# A nanobody against the SRCR domain of mouse SSC5D

## The starting design and its footprint

The starting design is a 120-residue nanobody that sits on a mostly loop-built surface of an SRCR domain from mouse SSC5D, a soluble scavenger receptor cysteine-rich protein. Every structure and every effect on binding described here comes from computation, not from experiment.

Target sequence: LRLVSGPHGCAGRLEVWHGGRWGTVCDDGWDLRDAAVACRELGCGGALAAPGGARFGPGEGPVWMDDVGCGGGEEALRDCPRSPWGRSNCDHTEDAGLVCT

Starting nanobody: QLQLVESGGGLVQPGGSLRLSCAASGFTFSTYYDAWVRQPHGKGLEYIASINSKGNRIYYSDSVKGRFTISRDNAKNTLYLQMNSLKPEDTAMYYCARLVIEDIDLTEYKGQGTQVTVSS

Predicted structure:
Amino acid sequence: LRLVSGPHGCAGRLEVWHGGRWGTVCDDGWDLRDAAVACRELGCGGALAAPGGARFGPGEGPVWMDDVGCGGGEEALRDCPRSPWGRSNCDHTEDAGLVCT
Amino acid sequence: QLQLVESGGGLVQPGGSLRLSCAASGFTFSTYYDAWVRQPHGKGLEYIASINSKGNRIYYSDSVKGRFTISRDNAKNTLYLQMNSLKPEDTAMYYCARLVIEDIDLTEYKGQGTQVTVSS
């Protein structure tokens, strides 16, 4: 995971390394439980917000994850329920963001 | 209602210095970070410096680290950016921003901007 285009390294657009390239996460179903898993994986503590709608600007490349449904206790975002990798009807105006403590 | 007003921009020679100010007025609940954001003409926004409400967490982009200093004066509700060793690539519109957590969302309040031009 990485966060880009934010005010510091623990806030920004969420991008996922999969299949040898960076891609984005769709904001469909994107919530604080999902953000908490991602913040913890990044070593950024807890989640404060889970903005959508490309709040931190649109990304590029594939939309790797969609309909992410973390319970909140997962050790990695990739362990959460989701649509199959790269299967999404979203575009980059719907990229998910992350705001950690 | 929160209002942010930037000042201190202008024309300066390379290697020069400027100090930007951002006066904040009005009400806000919970500030996440204050930031300086710049936008070169025809390009996207870049967060260049940020500071939390206590002033004990400060971040700089690599493009300005070591040259710019963010600070705040809570008694005056004012944010500052000291810019030293200015380069032509620092030419941009400079905005101050206040980032606020509202419910589960991040709200950004941004001023109208102040132009900084670095040219011979």
């Amino acid at each position: 995971l990485r966060l880009v285009s934010g005010p510091h390294g623990c806030a920004g657009r969420l991008e996922v390394w999969h299949g040898g390239r960076w891609g984005t996460v769709c904001d469909d179903g994107w919530d604080l439980r999902d953000a908490a898993v991602a913040c913890r994986e990044l070593g950024c503590g807890g989640a404060l917000a889970a903005p959508g709608g490309a709040r931190f600007g649109p990304g590029e490349g594939p939309v790797w994850m969609d309909d992410v449904g973390c319970g909140g206790g997962e050790e990695a975002l990739r362990d959460c329920p989701r649509s199959p990798w790269g299967r999404s009807n979203c575009d980059h105006t719907e990229d998910a963001g992350l705001v950690c403590t | 209602q929160l209002q942010l007003v930037e000042s201190g921009g202008g024309l300066v020679q390379p290697g020069g210095s400027l100090r930007l100010s951002c006066a904040a007025s009005g009400f806000t609940f919970s500030t996440y970070y204050d930031a300086w954001v710049r936008q070169p003409h025809g390009k996207g926004l870049e967060y260049i410096a940020s500071i939390n409400s206590k002033g004990n967490r400060i971040y700089y982009s690599d493009s300005v680290k070591g040259r710019f200093t963010i600070s705040r004066d809570n008694a005056k509700n004012t944010l500052y950016l000291q810019m030293n060793s200015l380069k032509p690539e620092d030419t941009a519109m400079y905005y101050c921003a206040r980032l606020v957590i509202e419910d589960i969302d991040l709200t950004e309040y941004k001023g109208q901007g102040t132009q900084v031009t670095v040219s011979s």

Numbering is sequential along each chain and follows no antibody scheme. The binder's Y33, Y47, S50, Y59 and L99 gather around the target loop G6–P7–H8, while binder Y32 reaches from target H8 across to L48, V99 and C100. From the binder's CDR3 loop, I101, I104 and L106 cover a patch made of target L32, L48, A50, R55, F56 and V99. Each design is made from the incumbent, the best so far, and compared with it.

## The P7–H8 loop and the CDR3 flank

The swap S50->T, at the base of CDR2, ranks far worse than the start. The serine hydrogen-bonds to the backbone of target P7, and with threonine the nanobody cannot be placed reliably. Since the hydroxyl is retained, the extra methyl may crowd the site or turn that hydroxyl away.

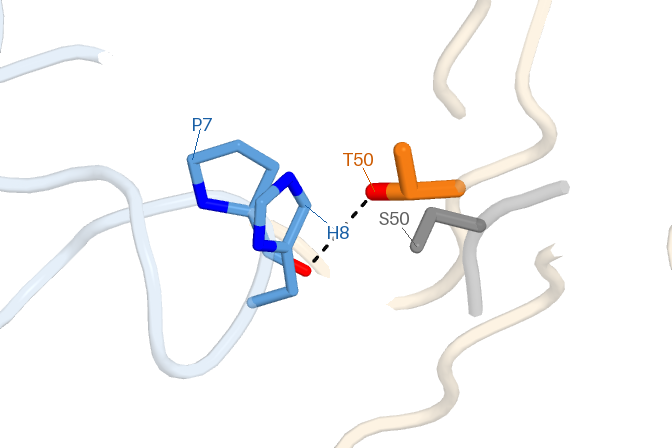
S50->T beside target P7 and H8, with the old side chain in gray, the new one in orange and target residues in blue. Each close-up shows one of several predicted models, with close polar atoms joined by dashes; a bond that most other predictions lack is treated as absent in the text.

Pairing D105->W with E108->D in CDR3 has a strongly negative predicted effect. Binder D105 only grazes target A49 and P51, and E108 has no stable partner, so lost contacts do not explain why the pose becomes uncertain.

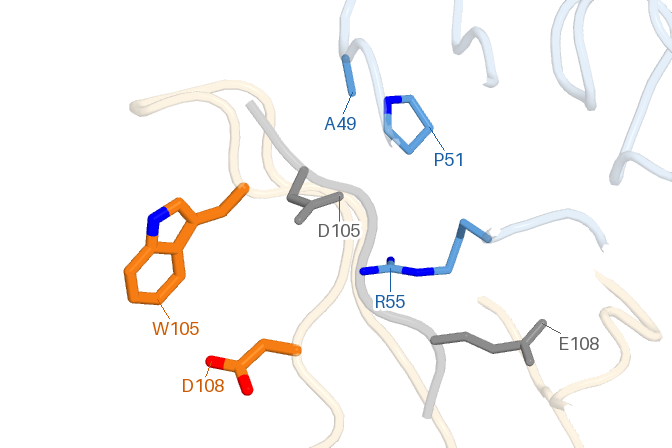
D105->W and E108->D, with target A49, P51 and R55.

Y32->N in CDR1, together with Y59->L beside CDR2, scores far below the incumbent. Binder Y32 hydrogen-bonds to target H8 and the C100 backbone while lying against L48 and V99, and binder Y59 rests on H8. With both rings gone, no dependable complex emerges.

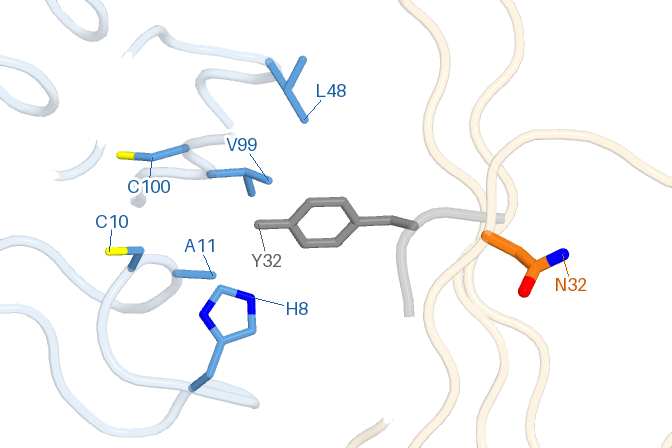
Y32->N laid onto the earlier design's pose, among target H8, L48, V99 and C100.

In CDR1, Y33->K is predicted to be highly deleterious. The tyrosine leans on target H8, and the lysine design has no settled placement. A flexible, charged chain is probably a poor substitute for a flat ring against histidine.

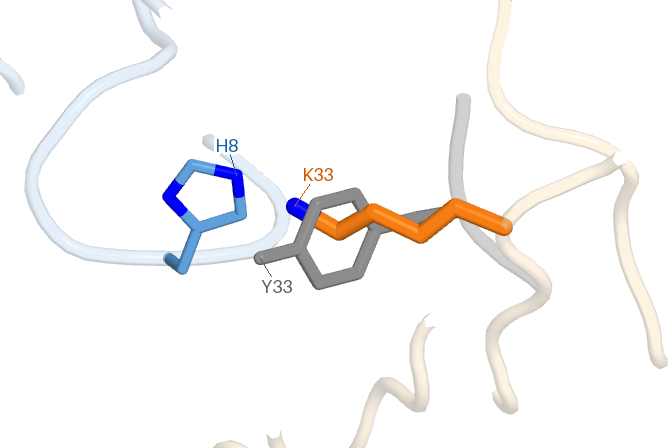
Y33->K overlaid on the earlier design's pose, next to target H8.

With Y59->I, the design comes out behind in the prediction. Isoleucine still touches target H8, but plausibly covers it less well than an aromatic face does.

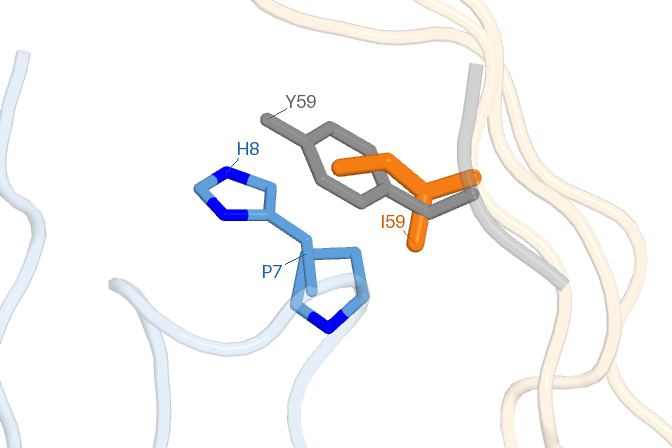
Y59->I near target P7 and H8.

## Around target H8, L48 and V99

The combination of Y32->A and L106->Y ranks much worse. Alanine cannot supply the hydrogen bonds of binder Y32, and the new tyrosine enlarges a side chain that fits against target F56 and V99. The pose becomes unreliable, and either swap could be responsible.

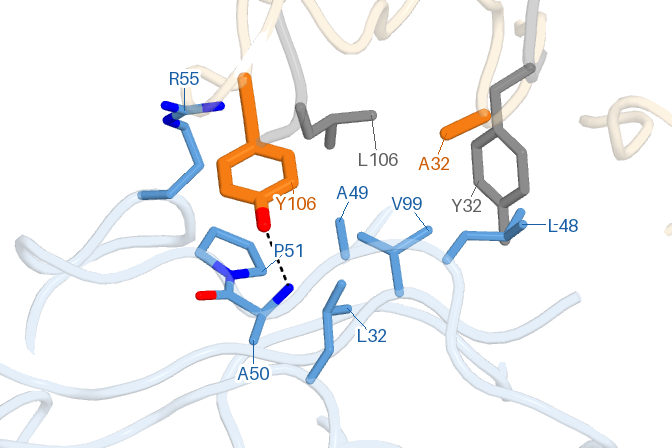
L106->Y and Y32->A, with target residues including L48, P51, R55 and V99.

Y32->T with D105->L also falls far behind in the prediction, leaving no trustworthy pose. Threonine has a hydroxyl but seems too short to span target H8 and C100 as tyrosine does. Binder D105 makes little contact, though its share cannot be separated here.

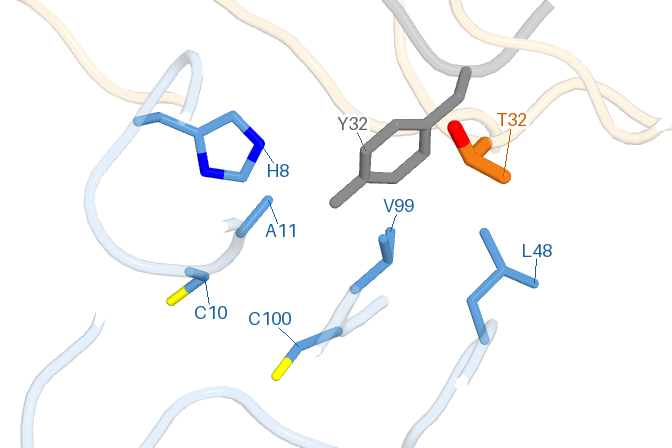
Y32->T amid target H8, L48, V99 and C100.

On its own, Y59->L scores far below the incumbent. Tyrosine and isoleucine both lie against target H8, whereas leucine leaves the binder's placement in doubt. The two replacements are isomers, which suggests that shape matters here beyond hydrophobicity.

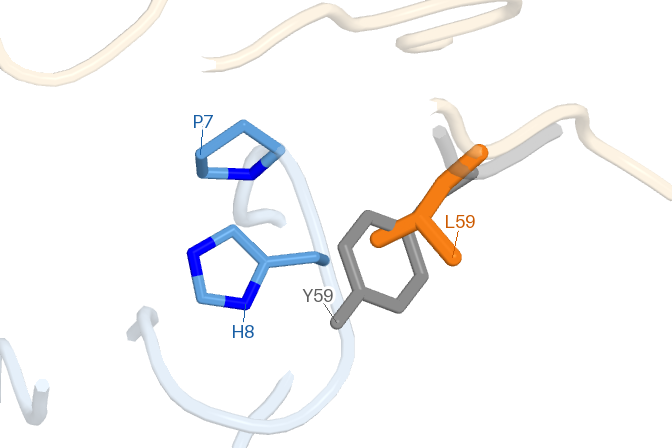
Y59->L alongside target P7 and H8.

The predicted effect of Y32->D alone is strongly negative, and the complex is no longer well defined. Aspartate removes the bridging ring and would bring a charge toward the nonpolar target L48 and V99. The starting design is still the incumbent.

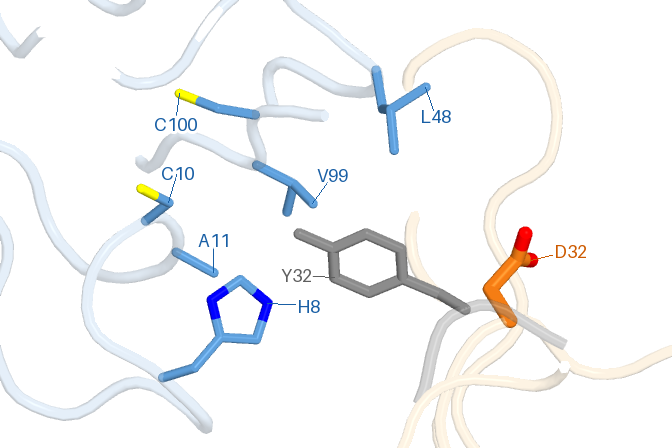
Y32->D with target H8, L48, V99 and C100.

## Target H8 and the R55 edge

Y33->F combined with D105->F ranks better, and both swaps enter the incumbent. Binder F33 keeps the contact with target H8 without a hydroxyl, while F105 trades the aspartate's glancing contact for no lasting one. The backbone hydrogen bond from binder I104 to target A50 disappears, as does the contact of binder L106 with target V99. These changes do not explain the gain.

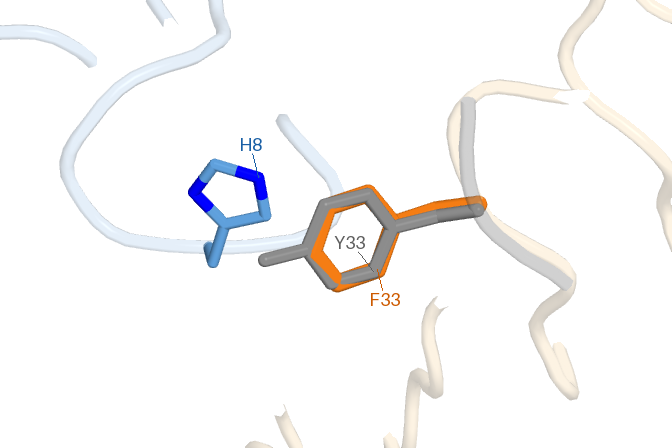
Y33->F against target H8.

Adding E108->V is predicted to be beneficial, and it is carried forward. In the incumbent it is made from, binder E108 forms a salt bridge with target R55. Valine has no persistent contact, but binder L106 now meets target P51. CDR3 may settle more favorably without the bridge, and exposed charge pairs often contribute little because water competes for them.

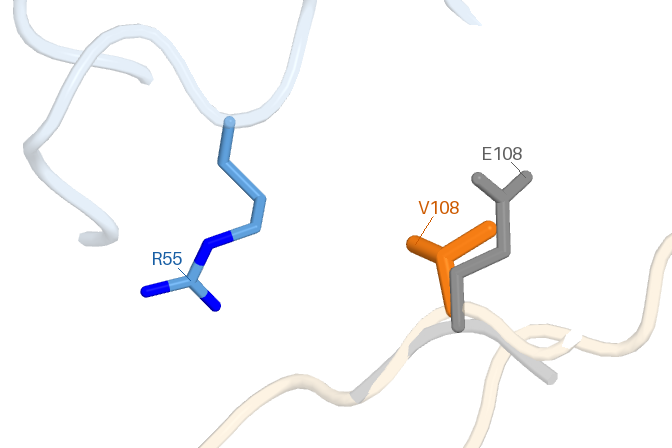
E108->V near target R55.

## From target H8 to L48 and the C-terminus

A design carrying Y32->D and F33->Y comes out far behind in the prediction. It gives up the network of binder Y32, which now includes target A11, and restores the hydroxyl on the ring beside target H8. As with Y32->D alone, no reliable placement results.

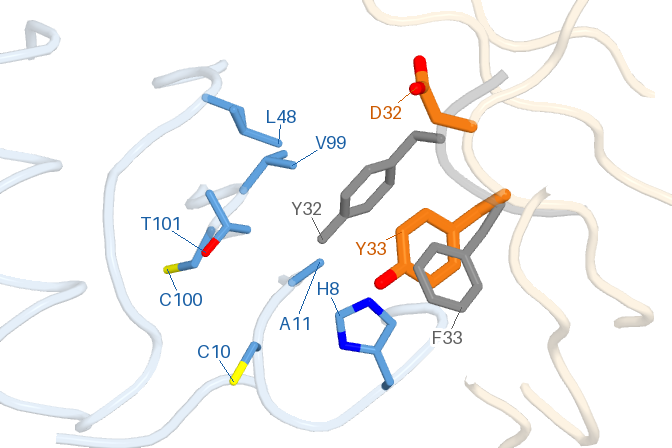
Y32->D and F33->Y laid onto the earlier design's pose, with target H8, A11, L48, V99 and C100.

Y32->P, with R57->K in CDR2, ranks far worse and leaves the pose unresolved. Proline lacks the tyrosine's reach and constrains the backbone, while lysine may not reproduce the hydrogen bond from binder R57 to the backbone of target T101. Neither swap is tested alone.

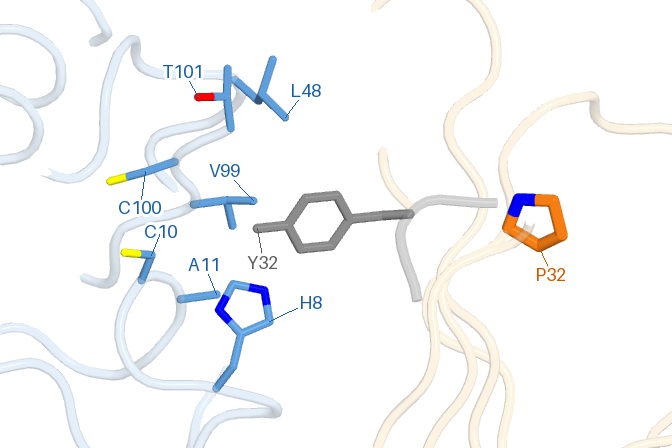
Y32->P overlaid on the earlier design's pose, among target H8, L48, V99, C100 and T101.

The CDR3 swap I101->Y scores far below the incumbent. Isoleucine sits against target L48, and the tyrosine design cannot be positioned with confidence. There may be too little room for the ring.

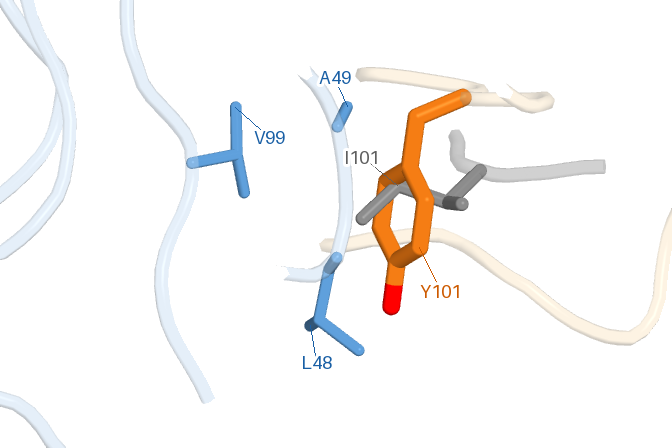
I101->Y beside target L48, A49 and V99.

F33->Y by itself is predicted to be strongly deleterious. Both rings contact target H8, so the contacts offer no explanation, but the comparison isolates the hydroxyl. One possibility is that it becomes partly buried without a hydrogen-bond partner.

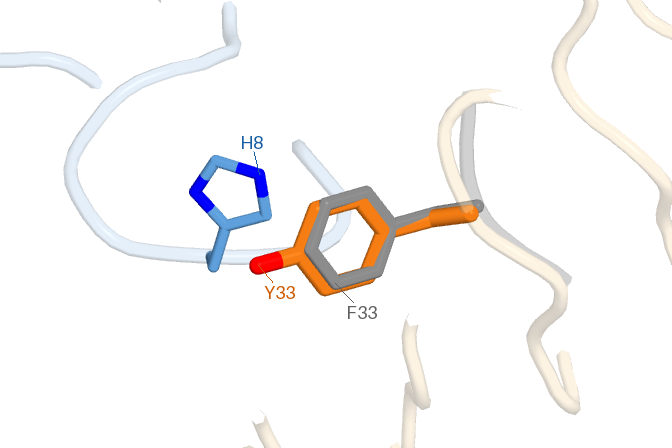
F33->Y next to target H8.

## The CDR3 patch and the H8 loop

With I104->N, the design comes out ahead in the prediction and becomes the incumbent. Asparagine preserves the isoleucine's contact with L32, in a target helix, and adds a hydrogen bond to the backbone of target L48. A small amide appears to suit this spot, where a nonpolar side chain lies near accessible backbone.

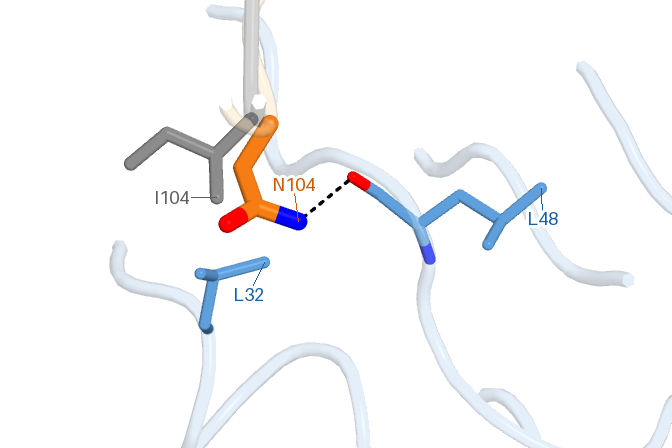
I104->N with target L32 and L48.

Together, Y59->R and I101->V rank much worse, with no convincing pose. Arginine replaces the ring on target H8, and valine shortens a side chain that by now only brushes target L48 and V99. The earlier swaps at binder position 59 cast suspicion on arginine, but valine is not cleared.

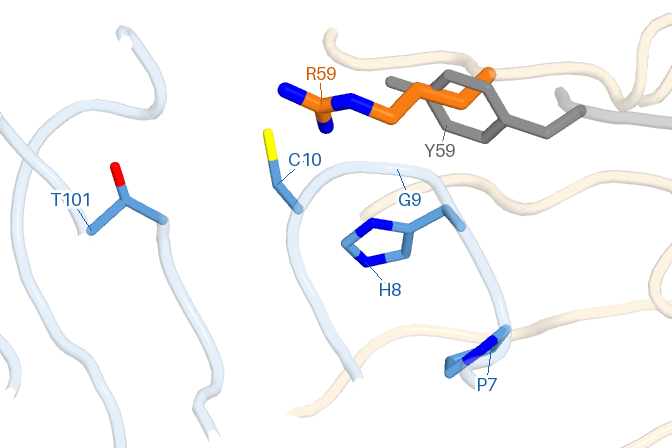
Y59->R near target P7, H8, C10 and T101.

F105->D is predicted to be neutral, so the incumbent keeps F105. Aspartate turns a marginal contact with target R55 into a salt bridge, and binder L106 regains target V99, but binder N104 loses its hydrogen bond to target L48. The gains and the loss may roughly cancel.

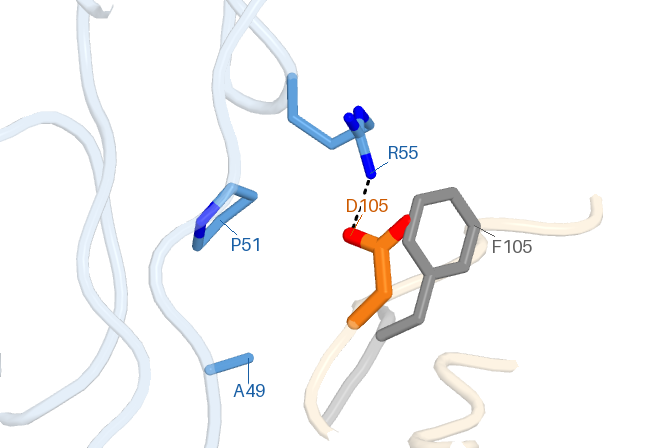
F105->D with target A49, P51 and R55.

## The interface as a whole

The best design carries Y33->F, I104->N, D105->F and E108->V. It ranks far better than the start, and its interface is predicted with confidence.

Final nanobody: QLQLVESGGGLVQPGGSLRLSCAASGFTFSTYFDAWVRQPHGKGLEYIASINSKGNRIYYSDSVKGRFTISRDNAKNTLYLQMNSLKPEDTAMYYCARLVIEDNFLTVYKGQGTQVTVSS

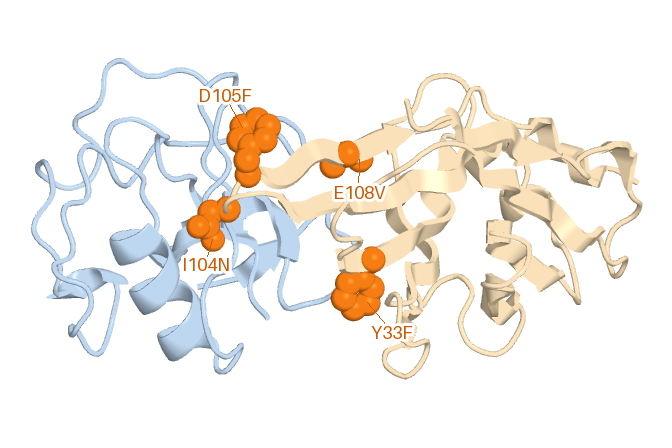
The whole final complex, with the target in pale blue, the binder in pale orange and side chains that differ from the start as orange spheres.

The predictions favor aromatic rings around target H8: tyrosine at binder position 32, phenylalanine at 33 and tyrosine at 59. Y32 combines hydrogen bonds with nonpolar packing, and every design that replaces it ranks far worse. Binder Y47, L99 and a small serine at 50 hold target P7, while binder R57 reaches the T101 backbone.

In CDR3, the predictions favor asparagine at 104, against target L32 and the L48 backbone, and valine over glutamate at 108. Binder L106 covers target P51 and F56 and bonds to R55 through its backbone, though it is never varied alone. Position 105 accepts phenylalanine or aspartate, and salt bridges to target R55 bring no evident net benefit. The swaps the predictions argue against are threonine at 50, tyrosine at 101, tyrosine or lysine at 33, and nonaromatic side chains at 32 or 59.